# Shaping a nanobody against a bacterial DUF1858 protein

The target is a bacterial DUF1858 domain-containing protein, or possibly one domain of it: MDKTTVSGGQQILPEMTVLDVVSRYKATQVVFKHYDRQAGECICCQALFETLETVAEKYGLNLEKLMADLEAAAG

The starting binder is a nanobody (VHH) of 119 residues: EVQLVESGGGLVQPGRSLTLSCAASGFTVSTAIMGWYRQAPGKQRELVAAIQGGRTKYADSVKGRFTISRDNAKNSIYLQMNSLRPEDTALYYCARIALDPRLFVIFYWGQGTQVTVSS

The two are predicted to dock like this:
Amino acid sequence: MDKTTVSGGQQILPEMTVLDVVSRYKATQVVFKHYDRQAGECICCQALFETLETVAEKYGLNLEKLMADLEAAAG
Amino acid sequence: EVQLVESGGGLVQPGRSLTLSCAASGFTVSTAIMGWYRQAPGKQRELVAAIQGGRTKYADSVKGRFTISRDNAKNSIYLQMNSLRPEDTALYYCARIALDPRLFVIFYWGQGTQVTVSS
Repeated sequence: MDKTTVSGGQQILPEMTVLDVVSRYKATQVVFKHYDRQAGECICCQALFETLETVAEKYGLNLEKLMADLEAAAG
Repeated sequence: EVQLVESGGGLVQPGRSLTLSCAASGFTVSTAIMGWYRQAPGKQRELVAAIQGGRTKYADSVKGRFTISRDNAKNSIYLQMNSLRPEDTALYYCARIALDPRLFVIFYWGQGTQVTVSS
């Protein structure tokens, strides 16, 4: 078995959708729930197919902060 | 009881096409969020395509080549895969994606159907 499975750097990318993120990293769902208050609606429910960039623009969120929080939850 | 049964996988040459089918039981596909995922050796399972109502979503790597569709009468979804490439080689899973604010997002998976693209 080869140890060349490399996950260098970031695991969360701005072009990933909400669905991509929660599909790969289940724990990130709680991060989205935290941001629901600022968004005024359920992000996972309403923006499941939207990219993180689009979500940040749509709801006035800080994309870099959102991505950092998601990275921390993903481990 | 939710069941998802994939079929249609196989060994094909690059540039060829395949159609995957997923027959669902225990719930109604037309009102569900459904998706196709794939997992290549040594990689995490990734979203290929999803469908909810009239909306569809595709991974960038398959846009223009793959099409997800739904047949409500057969309670089934399909994945038409055109212009197949070796990097599309993976075990393909049908999924139901359930949203529950109290329990978050819940995934129901089929057993998978293997697609191998090799010259």

Residues are numbered sequentially along each chain, not by an antibody scheme. Nothing here is measured: every structure and every effect on binding is a prediction.

The site combines a helical surface, including target Leu19, Asp20, Ser23, Gln29 and Lys33, with a loop bearing target Leu48, Phe49 and Glu50. Of the nanobody's three binding loops, CDR1 starts against target Leu48, CDR2 gathers around target Phe49, and CDR3 lies along the helical surface. The binder's framework also takes part, with Tyr37 hydrogen-bonding to target Ser23 and Leu47 resting on target Leu19.

Each variant is made from the best design so far, called the reference, and compared with it.

## CDR2 and the end of CDR3

Does the R55S+K57H variant retain less affinity than the starting design? No, it is predicted to retain about the same, and the reference stays.

In CDR2, Arg55 and Lys57 form salt bridges with target Glu50 and Asp20, respectively, and both lean on target Phe49. Ser55 only grazes that ring, while His57 stays against it but loses contact with target Thr17. Both bridges disappear, which suggests that they add little net benefit, as is common for charge pairs open to water.

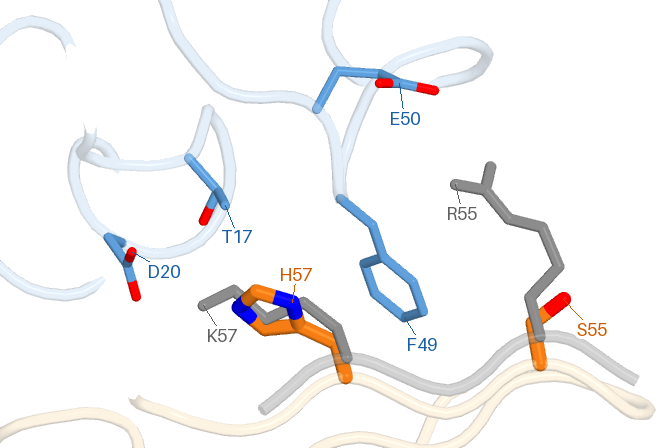
R55S+K57H is shown near target Thr17, Asp20, Phe49 and Glu50, with old side chains in gray, new ones in orange and target residues in blue. Each close-up shows one of several predicted models, with close polar atoms joined by dashes; some don't hold up in repeat predictions, and the text doesn't count them.

Does A50Y+F107Y reduce the binder's affinity? Yes, it is predicted to reduce it.

In the reference, Ala50 of CDR2 sits against target Phe49, and Phe107 of CDR3 covers target Leu19 and Ser23. The variant cannot be placed reliably on the target, so its contacts are unknown. Tyrosine may crowd the space alanine fills, or the added hydroxyl at 107 may suit its surroundings poorly.

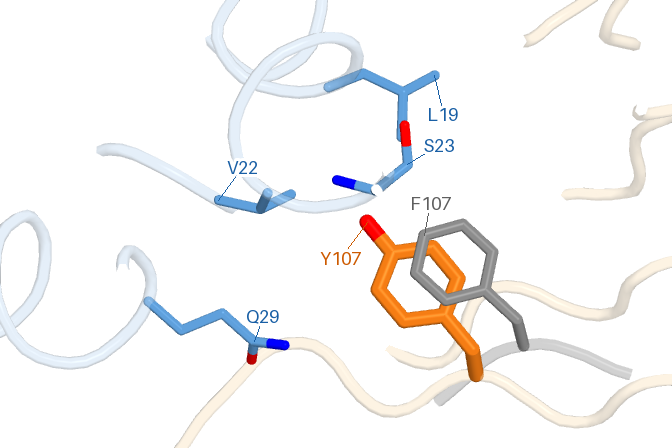
F107Y is shown with target Leu19, Val22, Ser23 and Gln29.

Before A50S goes on the order sheet, does it hurt binding? No, it is essentially neutral in the prediction, and it is not carried forward.

Binder Ser50 meets target Phe49 as alanine does, so a small hydroxyl seems to fit. Elsewhere, binder Leu103 gains contact with target Cys42, while binder Ile33 lets go of target Leu48.

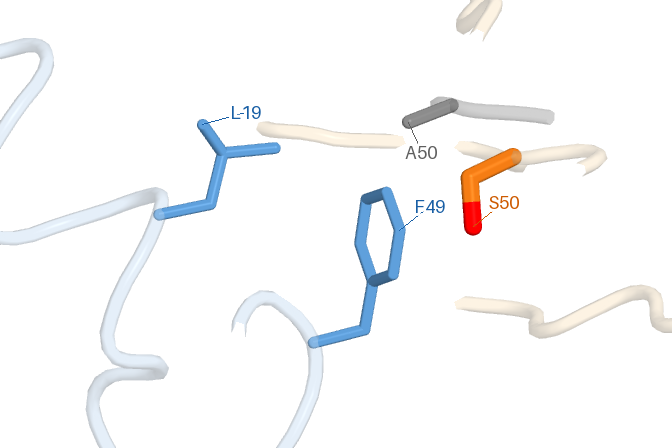
A50S is shown with target Leu19 and Phe49.

How would you describe the impact of A50T+F107Y on binding? Most likely negative, according to the prediction.

No dependable binding arrangement emerges to show what becomes of the contacts with target Phe49, Leu19 and Ser23. Threonine branches close to the backbone and may be too wide for binder position 50. However, this variant shares F107Y with the earlier loss, so that replacement could account for both.

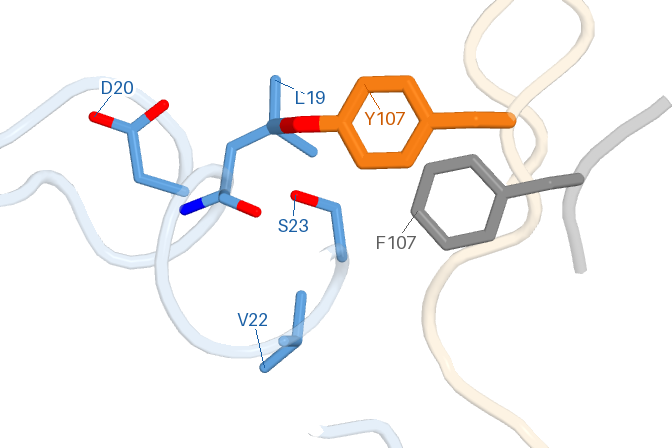
F107Y is shown with target Leu19, Asp20, Val22 and Ser23.

## CDR3 and binder position 50

Assuming L99Y+V105L were built, would it beat the reference? Most likely, yes: predicted binding improves, and this variant becomes the reference.

In CDR3, Leu99 only brushes target Cys44, Cys45 and Leu48, whereas Tyr99 lies against target Cys42 and Cys45 and hydrogen-bonds to target Lys33. Binder Leu105 keeps valine's backbone hydrogen bond to target Gln29 and also reaches target Val22 and Cys44. The longer side chains plausibly fill unused space, though neither can be credited separately. Meanwhile, binder Ile97 eases away from target Leu19.

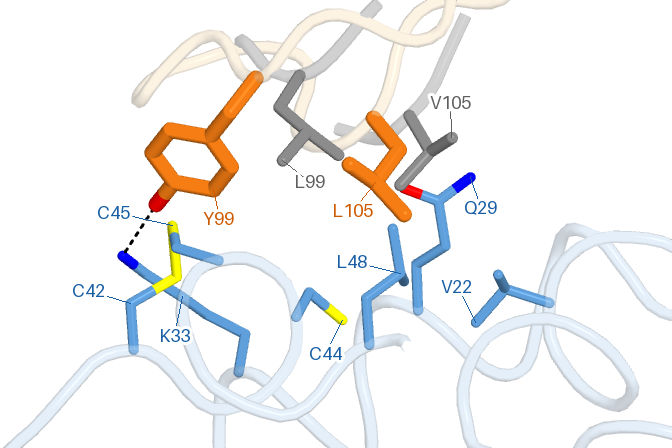
L99Y+V105L is shown with target Val22, Gln29, Lys33, Cys42, Cys44, Cys45 and Leu48.

Does the L105V+F107P variant retain less affinity than this reference? Yes, it is predicted to retain far less.

Returning binder position 105 to valine presumably gives up the reach to target Val22 and Cys44. Binder Phe107 now only skims target Ser23 and Gln29, but proline there would restrict the backbone and could distort CDR3. The variant's placement is too uncertain to confirm either idea.

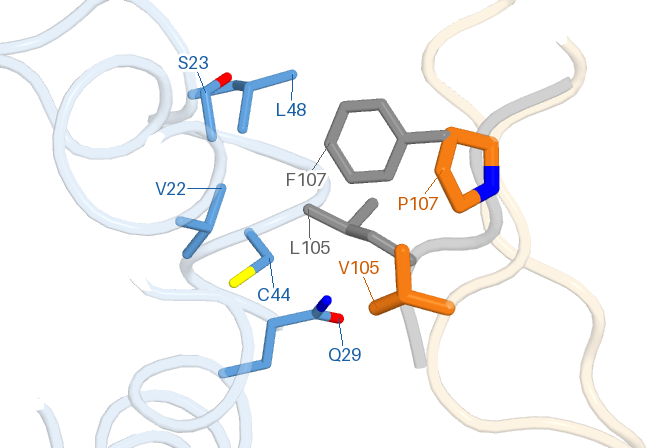
L105V+F107P is laid onto the earlier design's pose, beside target Val22, Ser23, Gln29, Cys44 and Leu48.

Does A50F+L105F reduce affinity? Yes, computed affinity drops sharply.

Binder Ala50 already touches target Phe49, and binder Leu105 fits among target Val22, Gln29 and Cys44. A rigid aromatic ring could overfill either space, although the modelling yields no trustworthy complex in which to check.

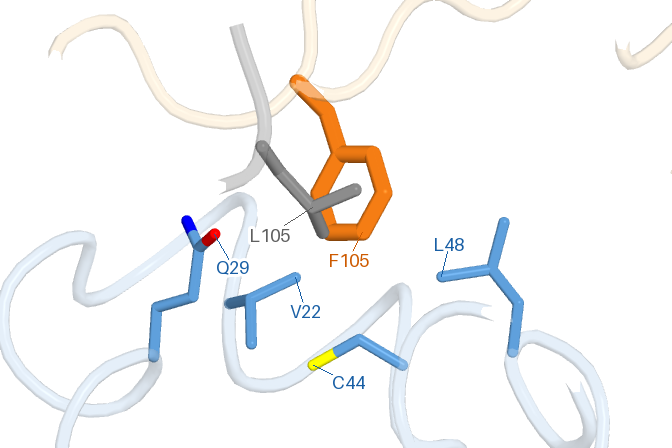
L105F is shown with target Val22, Gln29, Cys44 and Leu48.

Before I order I97E, does it hurt binding? Yes, predicted binding suffers badly.

Ile97 in CDR3 makes only glancing contact with target Leu19, yet this replacement alone leaves the binder without a convincing position. A likely reason is the cost of putting a charge in a hydrophobic neighborhood, away from water. Isoleucine may also support the loop's shape.

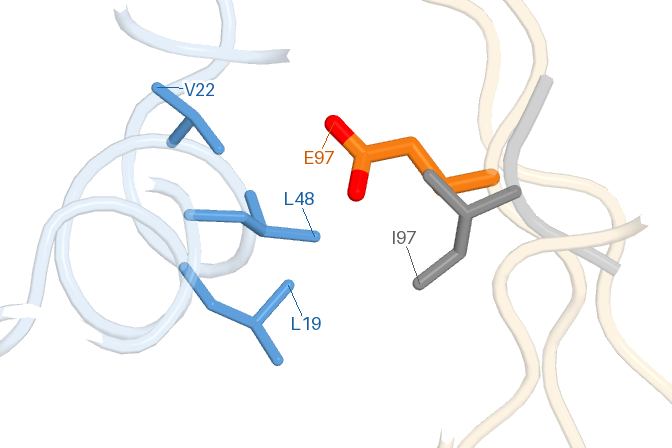
I97E is shown with target Leu19, Val22 and Leu48.

What impact does A50V+F107T have on binding? A strongly negative one is predicted.

Valine adds a branch where binder Ala50 meets target Phe49, and threonine removes the binder's ring near target Ser23 and Gln29. The new contacts cannot be established. Crowding at 50 and lost support for CDR3 at 107 are both plausible.

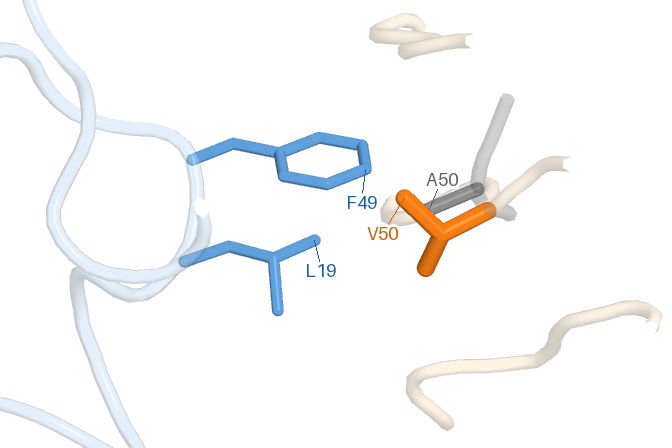
A50V is shown with target Leu19 and Phe49.

If A50S+L105F were built, would it outbind the reference? Probably not; it is expected to fall far short.

Again the binder finds no reliable placement. Because A50S alone is neutral in the starting design, suspicion falls on L105F. The space among target Val22, Gln29 and Cys44 seems to accept leucine more readily than a broad ring.

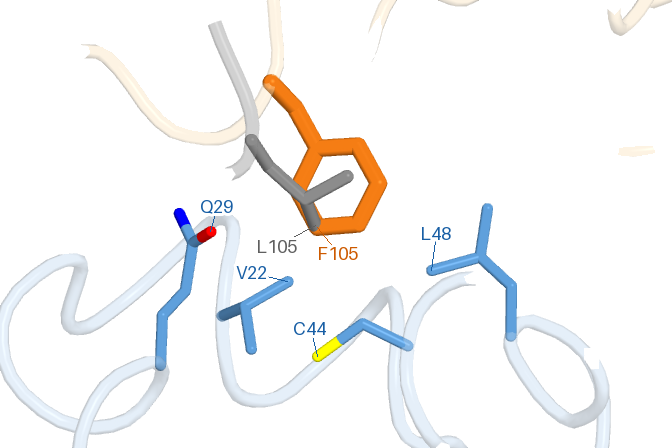
L105F is shown beside target Val22, Gln29, Cys44 and Leu48.

## CDR2 and the middle of CDR3

Does the R55M+F104K variant hold less affinity than the reference? Yes, its predicted affinity is lower.

Methionine cannot reproduce the salt bridge from binder Arg55 to target Glu50. Lysine replaces the ring of binder Phe104, which spreads over target Gln29, Val30 and Lys33, and may repel that last residue. The variant's geometry is uncertain, but since R55S+K57H tolerates losing the bridge, F104K is the likelier cause.

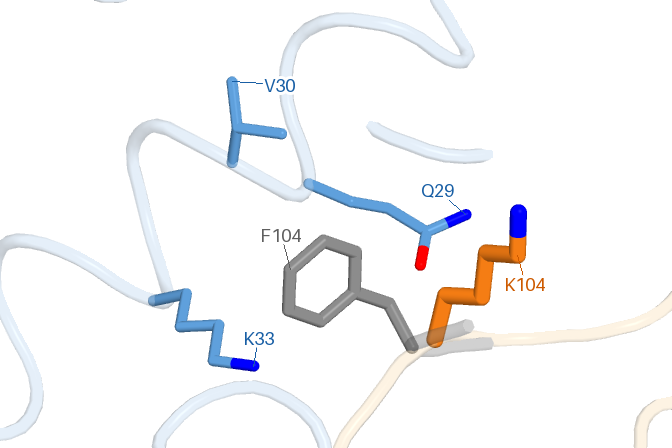
F104K is shown with target Gln29, Val30 and Lys33.

Does K57H+L103D reduce affinity? No, it raises predicted affinity greatly, and both replacements enter the reference.

Binder Leu103 has no lasting contact, whereas Asp103 rests on target Cys45 and makes a backbone hydrogen bond to target Lys33. Binder His57 stays on target Phe49, giving up lysine's contacts with target Thr17 and Asp20.

The rest of CDR3 adjusts. Ile97 returns to target Leu19, Tyr99 trades contact with target Cys42 for a hydrogen bond to the backbone of target Cys44, and Leu105 leaves Cys44. Aspartate may settle the loop and complement the nearby target lysine. The neutral result of R55S+K57H points toward L103D, but no variant tests it alone.

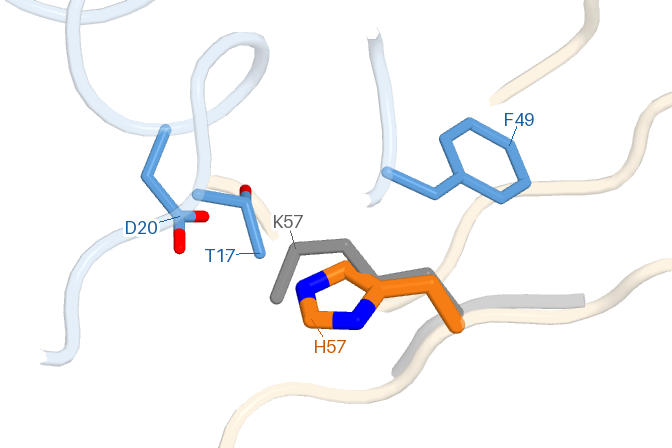
K57H is shown with target Thr17, Asp20 and Phe49.

Before R102D+D103L is ordered, does it hurt binding? Yes, binding is predicted to suffer.

Binder Arg102 lightly touches target Lys33, while neither Asp102 nor Leu103 holds a stable contact. The links from binder position 103 to target Lys33 and Cys45 vanish, and binder Tyr99 swaps its bond to target Cys44 for contact with target Cys42. A negative charge one position earlier apparently cannot stand in for Asp103, though losing arginine may also matter.

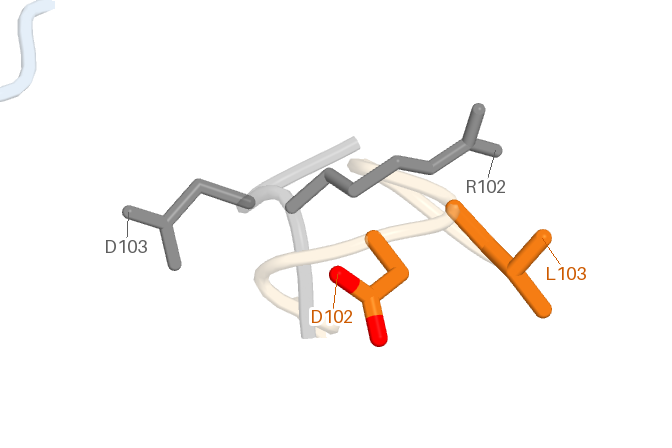
R102D+D103L is shown with the old binder laid onto the new pose and no target residue close enough to draw.

## Around target Leu48

How would you describe the effect of Y99L+L105P? Strongly negative, by the prediction.

Binder Leu99 keeps contact with target Cys45 but loses tyrosine's packing and hydrogen bond at target Cys44. Binder Pro105 touches target Gln29 and Cys44, but loses target Val22 and the backbone hydrogen bond to Gln29. Leucine has no hydroxyl and proline no backbone NH, which could explain the missing bonds.

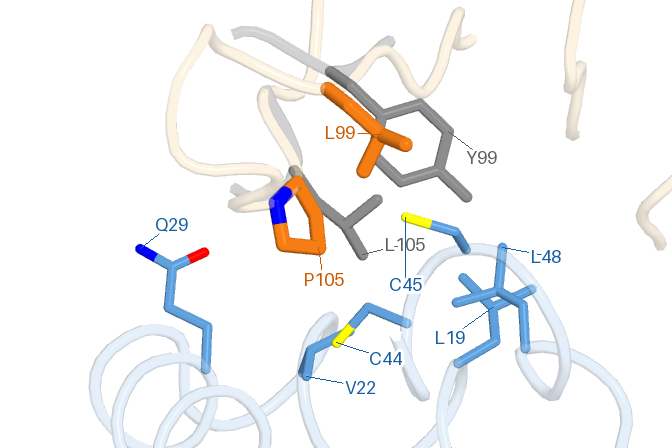
Y99L+L105P is shown with target Leu19, Val22, Gln29, Cys44, Cys45 and Leu48.

Would I33N+F104W, once built, beat the reference? Probably not; its modelled binding falls short.

In CDR1, Ile33 sits against target Leu48, which the polar Asn33 hardly reaches. Binder Trp104 covers target Gln29, Val30 and Lys33 as phenylalanine does. Binder Leu105 gains target Cys44 and Leu48, and binder Phe107 gains target Leu19, so added contacts do not guarantee improvement. The cost may lie in the weakened CDR1 contact or in tryptophan's bulk.

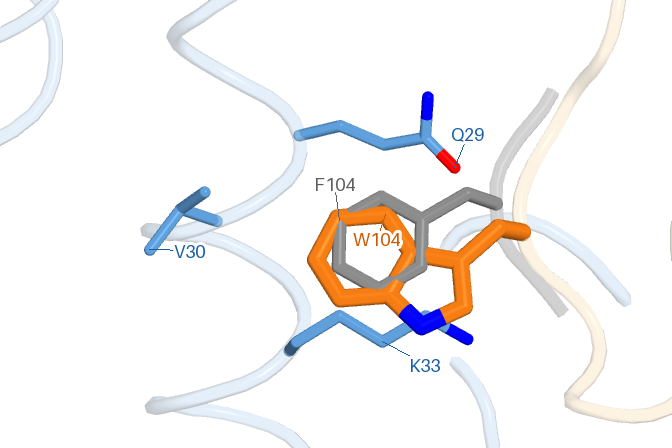
F104W is shown with target Gln29, Val30 and Lys33.

Does the Q52R variant retain less affinity than the reference? No, it is predicted to hold more, and it becomes the reference.

In CDR2, Arg52 keeps glutamine's contact with target Phe49 and adds a hydrogen bond to the backbone of target Cys45, probably thanks to its greater reach. Binder His57, Leu105 and Phe107 also gain contacts with target Thr17, Leu48 and Lys26, respectively. The improvement belongs to this one replacement, though part may come through those shifts.

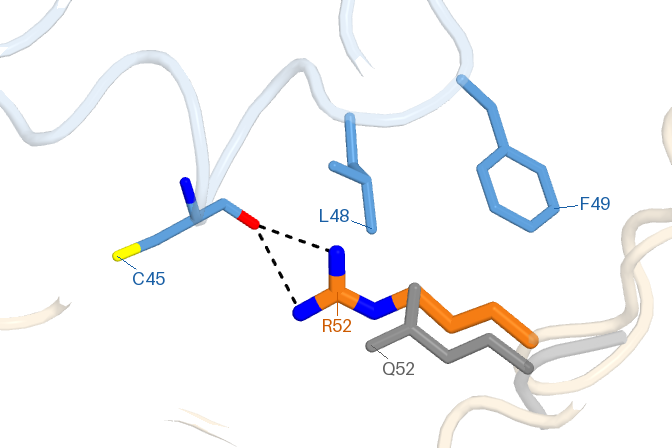
Q52R is shown with target Cys45, Leu48 and Phe49.

## The whole interface

The best design carries Q52R+K57H+L99Y+L103D+V105L: EVQLVESGGGLVQPGRSLTLSCAASGFTVSTAIMGWYRQAPGKQRELVAAIRGGRTHYADSVKGRFTISRDNAKNSIYLQMNSLRPEDTALYYCARIAYDPRDFLIFYWGQGTQVTVSS

It is predicted to bind far better than the starting design, and its interface is modelled with confidence. In that complex, binder His57 also hydrogen-bonds to target Asp20, and binder Asp103 lies against target Cys42 and Cys45.

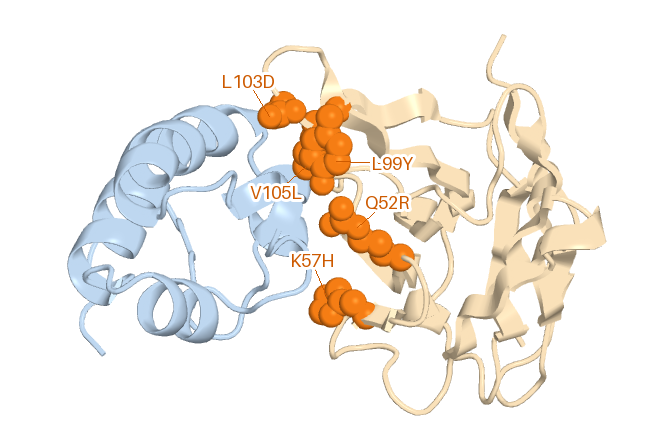
The final complex has the target in pale blue and the binder in pale orange, with side chains that differ from the start as orange spheres.

What does this target want from a binder? Around target Phe49, the predictions favor a small binder residue at 50, alanine or serine, and a long hydrogen-bond donor, arginine, at 52. The starting salt bridges from binder positions 55 and 57 appear less important.

In CDR3, they favor Tyr99 and Asp103 beside the target's cysteines, Phe104 over target Gln29, Val30 and Lys33, and Leu105 reaching target Val22 while keeping its backbone bond to Gln29. Hydrophobic Ile33 and Ile97 remain in the binder, as do Phe107 and the framework contacts of Tyr37 and Leu47.

The clearest thing to avoid is a negative charge at binder position 97. With less certainty, because the replacements come in pairs, the predictions also disfavor residues larger than serine at 50, asparagine at 33, lysine or tryptophan at 104, phenylalanine or proline at 105, and tyrosine, threonine or proline at 107.